# Designing a minibinder against an apicomplexan DnaJ domain-containing protein

Our target is a putative DnaJ domain-containing protein from Apicomplexa, possibly just one domain of it.

Target sequence: MTKDMKGFEAPMTRSEAYQILRLGPTASKEKILQTHKQLMLRNHPDNGGSTYVAAKVNEAKEKLLRG

Starting minibinder: PLKEIKEKLELIKVIMKNAGLKELEVVIEDFKKAGNVDMALILKEYVNEIKSEGVDNMTGKGVAELILNDIDTYGEEFEEELEELKANQ

Every structure and binding effect here is a model's prediction, and none is an experimental finding.

## 1. K3E/V47L/V55Y

We begin with K3E/V47L/V55Y, and predicted binding is essentially unchanged. These binder positions lie in helix 1, helix 3 and a loop, and none keeps steady contact with the target before or after. That probably explains why even a charge reversal passes unnoticed. The starting design remains the parent, the best design so far, on which we build each mutant.

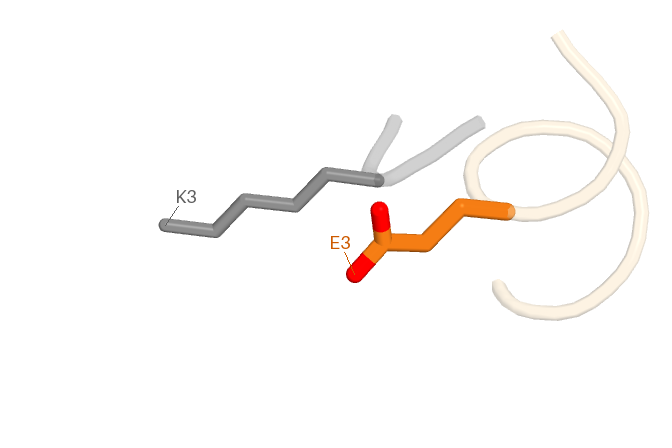
K3E, with no target residue close enough to draw; close-ups show old side chains in gray, new ones in orange and target residues in blue. Here and below, any dashes link polar atoms that lie close in one sampled model; the text counts only contacts that most of the models share.

## 2. K17Q/F31M/A34I

With K17Q/F31M/A34I, predicted binding is far weaker, and the model cannot place the binder reliably. In the parent's helix 2, Phe31 lies against the target's Gly48, Gly49 and Ser50, and Ala34 against its Pro45 and Gly48. Losing a flat ring or crowding that loop with isoleucine could each hurt. The binder's loop residue Lys17 has no steady contact, but we cannot separate the three effects.

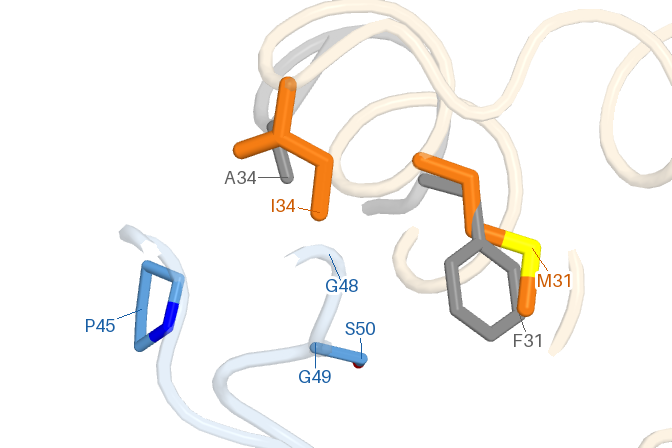
A34I and F31M beside target Pro45, Gly48, Gly49 and Ser50.

## 3. V14R/I15V

V14R/I15V gives stronger predicted binding. In helix 1, Val14 rested against target Gln19 and Ile20. Arg14 hydrogen-bonds to their backbones and lies along Ile20 and Arg22, despite the latter's like charge.

The smaller Val15 keeps target Ile20 and Lys56 but gives up Tyr52 and Val53. Meanwhile, binder Leu11 gains target Val53 and Val57, and binder Val27 gains Val53. New hydrogen bonds, a closer fit or both may be responsible. This mutant becomes the parent.

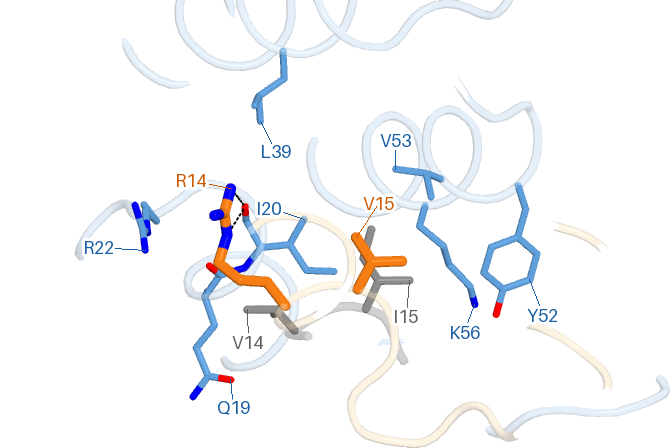
V14R and I15V among target residues including Gln19, Ile20, Arg22 and Lys56.

## 4. L11N

Next comes L11N, whose predicted binding is much weaker. The parent's Leu11 reaches from helix 1 to target Asn43, Val53 and Val57, while the mutant has no dependable bound structure. A polar amide is probably a poor partner for those valines, since it sheds water without finding replacement hydrogen bonds.

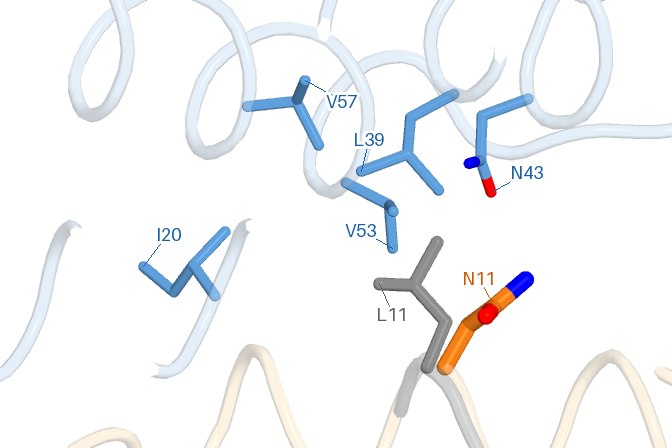
L11N facing target Ile20, Leu39, Asn43, Val53 and Val57.

## 5. L11E/R14A/F31K

Predicted binding also falls steeply for L11E/R14A/F31K, and its placement is uncertain. This mutant puts a charge where Leu11 met the target's valines, removes Arg14's hydrogen bonds, and trades the ring against the target's glycines for lysine. Any of these could be costly.

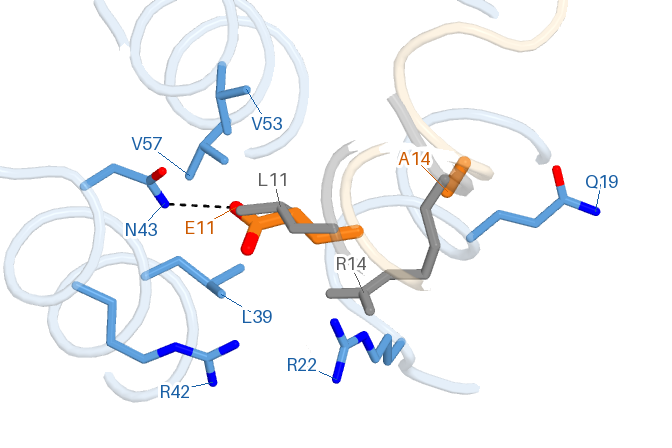
L11E and R14A near target Gln19, Arg22, Asn43, Val53 and Val57.

## 6. L11T

L11T leaves predicted binding far weaker, again without a trustworthy complex. Threonine is shorter than leucine, branches near the backbone and carries a hydroxyl. Taken with asparagine, it suggests that the target patch around Val53 and Val57 needs both reach and a nonpolar surface.

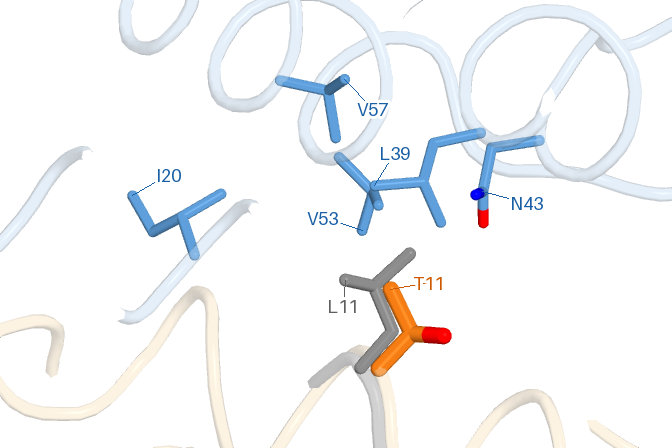
L11T opposite target Asn43, Val53 and Val57.

## 7. F31Y

Now take F31Y: predicted binding is stronger. Binder Tyr31 covers the same target residues as phenylalanine, Gly48, Gly49 and Ser50. Glycines leave the backbone exposed, which plausibly suits a flat ring, but the contacts do not explain what the hydroxyl adds. We carry Tyr31 forward.

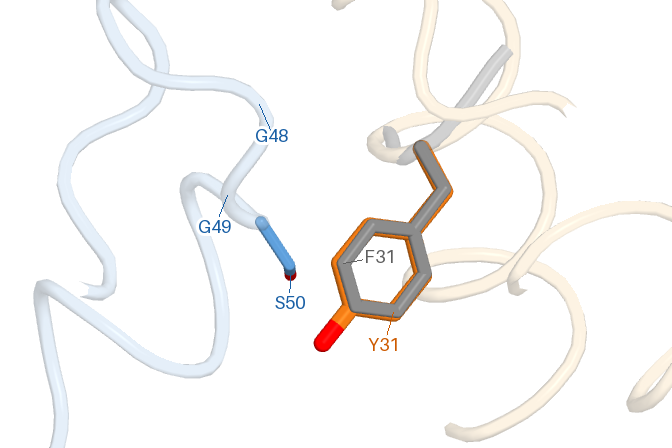
F31Y against target Gly48, Gly49 and Ser50.

## 8. D72E

D72E makes no appreciable difference to predicted binding. This helix 4 substitution lengthens the side chain and preserves its charge, and neither version steadily touches the target. We keep the parent.

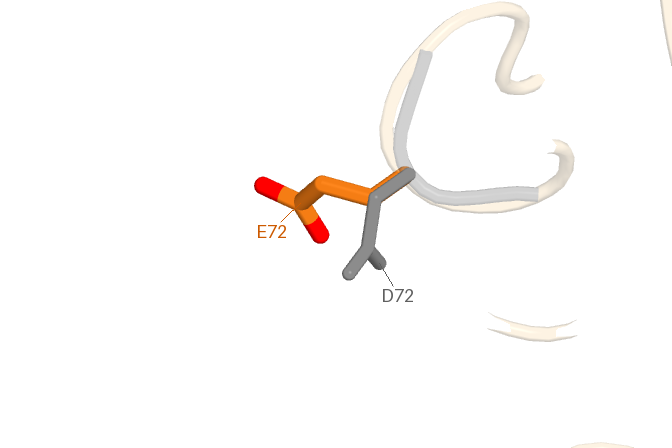
D72E, with no target residue near enough to show.

## 9. K17Y/V27N/Y31N

For K17Y/V27N/Y31N, predicted binding is much weaker and the binding geometry is unresolved. In the current parent, Lys17 hydrogen-bonds to target Gln19, Val27 in helix 2 meets target Tyr52 and Val53, and Tyr31 covers the glycine loop. The asparagines probably sacrifice nonpolar contact, though losing the lysine may matter too.

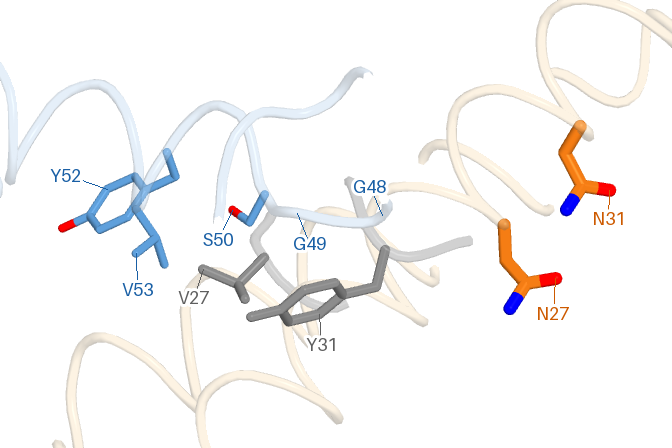
V27N and Y31N, overlaid on the parent's pose, near target Gly48, Gly49, Ser50, Tyr52 and Val53.

## 10. E7D/M16L

E7D/M16L holds predicted binding about level. In helix 1, Glu7 formed a salt bridge with target Arg42, which the shorter aspartate only grazes. In the binder's loop, Leu16 preserves methionine's contact with target Tyr52, and binder Val15 picks up that ring too. The bridge may be dispensable, or the changes may offset one another. Neither substitution is kept.

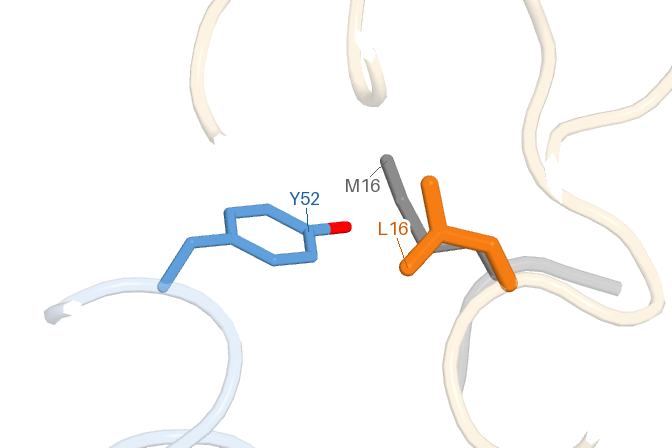
M16L next to target Tyr52.

## 11. D30Y

With D30Y we see far weaker predicted binding. The parent's Asp30, in helix 2, nestles against target Ser50 and Thr51, hydrogen-bonding to Ser50 and to the backbones of Thr51 and Tyr52. Tyrosine may forfeit those bonds, or simply be too large for so close an approach. The model offers no reliable arrangement to settle the question.

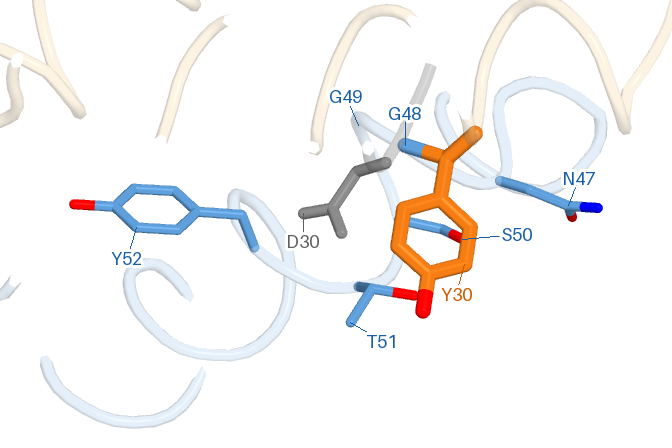
D30Y beside the target stretch from Asn47 to Tyr52.

## 12. L11K/M16Q/E23I

L11K/M16Q/E23I sharply weakens predicted binding and leaves the complex ill-defined. Binder Met16 and Glu23 both touched target Tyr52, with Glu23, in helix 2, also near the like-charged target Glu9. Given the earlier Leu11 mutants, a lysine facing the target's valines is our leading suspect, although it is not isolated here.

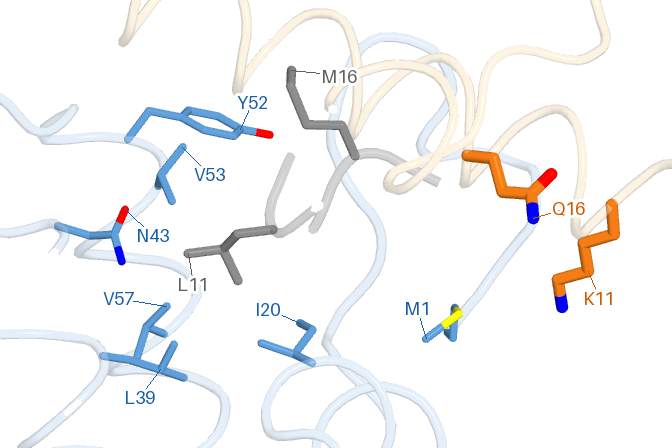
L11K and M16Q, superimposed on the parent's pose, near target Asn43, Tyr52, Val53 and Val57.

## 13. L11Y/N36F

What about L11Y/N36F? Predicted binding is much weaker, with no convincing placement. Tyrosine may be too bulky for the space Leu11 fills. In the loop after helix 2, binder Asn36 touches target Gly48 and hydrogen-bonds to its backbone, a bond phenylalanine's side chain cannot make. Either substitution could account for the decline.

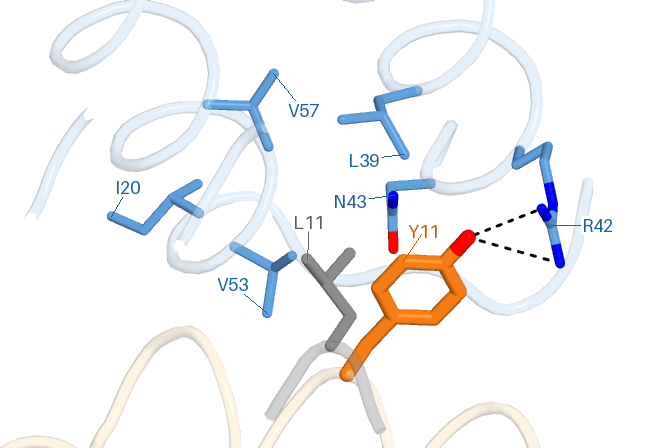
L11Y near target Leu39, Arg42, Asn43, Val53 and Val57.

## 14. E23T/D30G/E81F

Predicted binding is stronger for E23T/D30G/E81F. Binder Thr23 keeps the contact with target Tyr52 while removing the negative charge near target Glu9. Gly30 loses aspartate's hydrogen bonds and only brushes target Gly49, Ser50 and Thr51, but the backbone of binder Val27 now bonds to Ser50. Position 81, in helix 5, makes no steady target contact either way.

Binder Met16 also lets go of target Tyr52, and binder Tyr31 of target Gly48. Less repulsion and a resettled helix 2 are plausible reasons for the net gain, though no substitution can claim it alone. Since the Asp30 bonds can be spared here, bulk looks the likelier problem in D30Y. All three substitutions pass into the new parent.

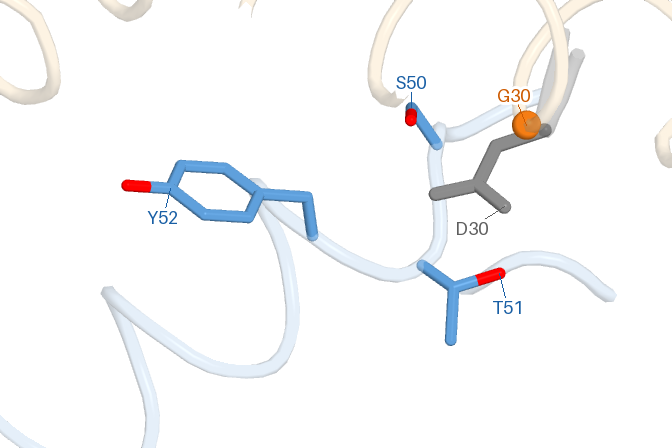
D30G beside target Ser50, Thr51 and Tyr52.

## 15. A19E/Y31K

A19E/Y31K has far weaker predicted binding, and the model finds no dependable fit. The binder's loop residue Ala19 was in only marginal contact with target Tyr52, while Tyr31 lay against target Gly49 and Ser50. A flexible, charged lysine probably replaces that ring poorly, but the added glutamate could also contribute.

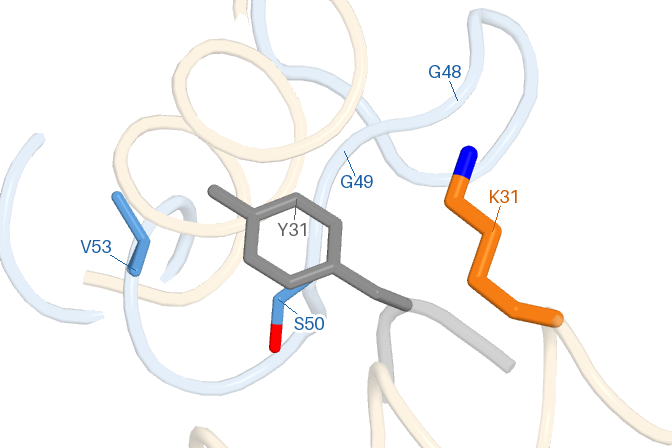
Y31K, placed on the parent's pose, near target Gly48, Gly49, Ser50 and Val53.

## 16. G20E

G20E makes predicted binding much weaker, with the binder's position left uncertain. Gly20 has no steady target contact, so lost contacts cannot explain this. The binder's loop may need a backbone shape that glycine adopts easily, or the glutamate may be repelled by the target's nearby Asp4.

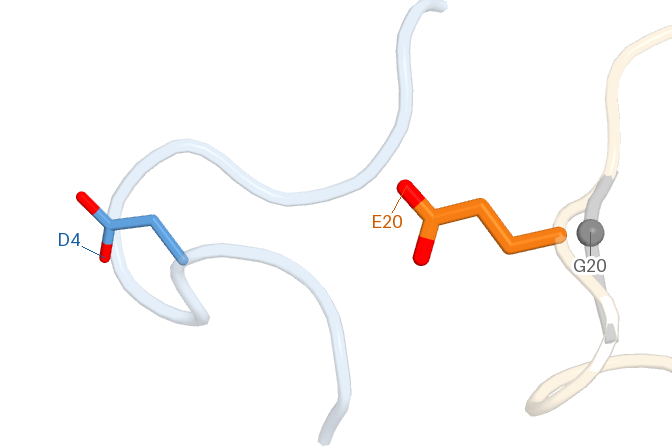
G20E in the vicinity of target Asp4.

## 17. Y31L/A34S

Y31L/A34S brings a large drop in predicted binding and no reliable bound structure. Leucine is hydrophobic but lacks the flat face that Tyr31 offers target Gly49 and Ser50. Serine adds a hydroxyl where Ala34's methyl meets target Pro45 and Gly48. Both seem poorer matches for this loop, though we cannot apportion the loss.

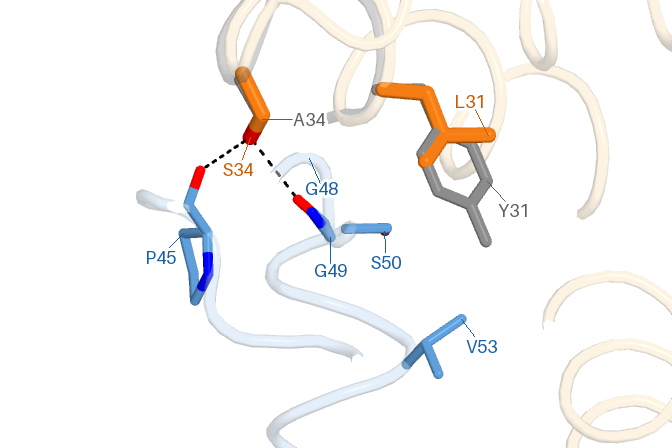
Y31L and A34S along target Pro45, Gly48, Gly49 and Ser50.

## 18. R14A/N36H

For R14A/N36H, predicted binding is far weaker. This time we do have a complex to inspect. Binder Ala14 still touches target Ile20, but loses Arg22 and the hydrogen bonds to the Gln19 and Ile20 backbones. Binder His36 stays against target Gly48 without asparagine's hydrogen bond. A new bond from binder Lys8 to target Asn43 apparently cannot compensate, suggesting that one or both of the lost backbone anchors matter.

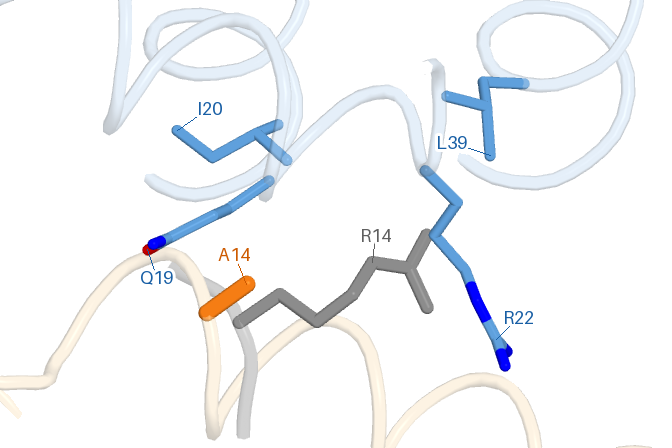
R14A near target Gln19, Ile20, Arg22 and Leu39.

## 19. E10Q

With E10Q, predicted binding stays about the same. Glu10 in helix 1 forms a salt bridge with target Arg22, whereas neutral glutamine makes no steady contact. The bridge seems to add little, perhaps because water competes for both charges. The parent stands.

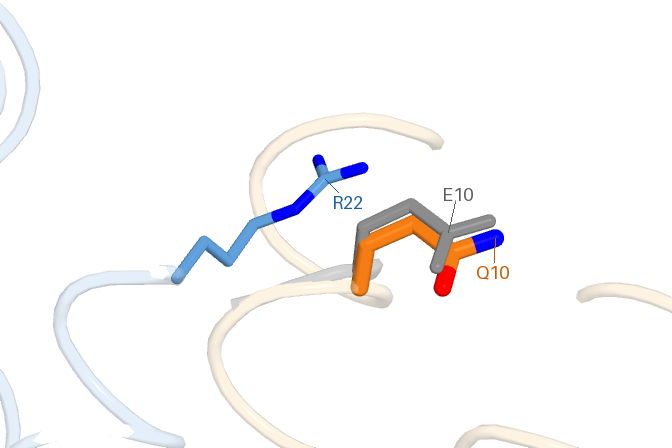
E10Q opposite target Arg22.

## The final design and what the target wants

Our best design is mutant 14, which carries V14R/I15V/E23T/D30G/F31Y/E81F relative to the start. Its predicted binding is far stronger than the starting design's, and its interface is modelled with confidence.

Final sequence: PLKEIKEKLELIKRVMKNAGLKTLEVVIEGYKKAGNVDMALILKEYVNEIKSEGVDNMTGKGVAELILNDIDTYGEEFEEFLEELKANQ

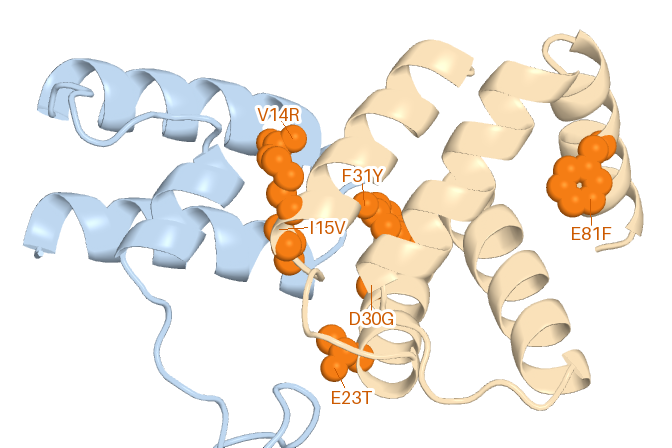
The final complex, with the target in pale blue, the binder in pale orange and side chains that differ from the start as orange spheres.

So what do the predictions favor? At the center, they favor medium-sized nonpolar side chains: binder Leu11 against target Val53 and Val57, with binder Val15 and Val27 covering target Ile20, Tyr52, Val53 and Lys56 between them. The evidence is firmest for Leu11, where asparagine and threonine each weaken predicted binding greatly on their own.

Along the target's loop from Pro45 to Ser50, they favor an aromatic ring at binder position 31, preferably tyrosine, with small residues at 30 and 34. Around the edges, they favor side chains that hydrogen-bond to the target's backbone, namely Arg14 and Asn36, and a neutral Thr23 beside target Tyr52. Support for these edge positions, and for Gly30 and Ala34, comes from combined substitutions. Salt bridges to target Arg22 and Arg42 appear less important.

Finally, the predictions argue against polar or charged side chains at binder position 11, bulk at 30, loss of the ring at 31, and glutamate in place of Gly20.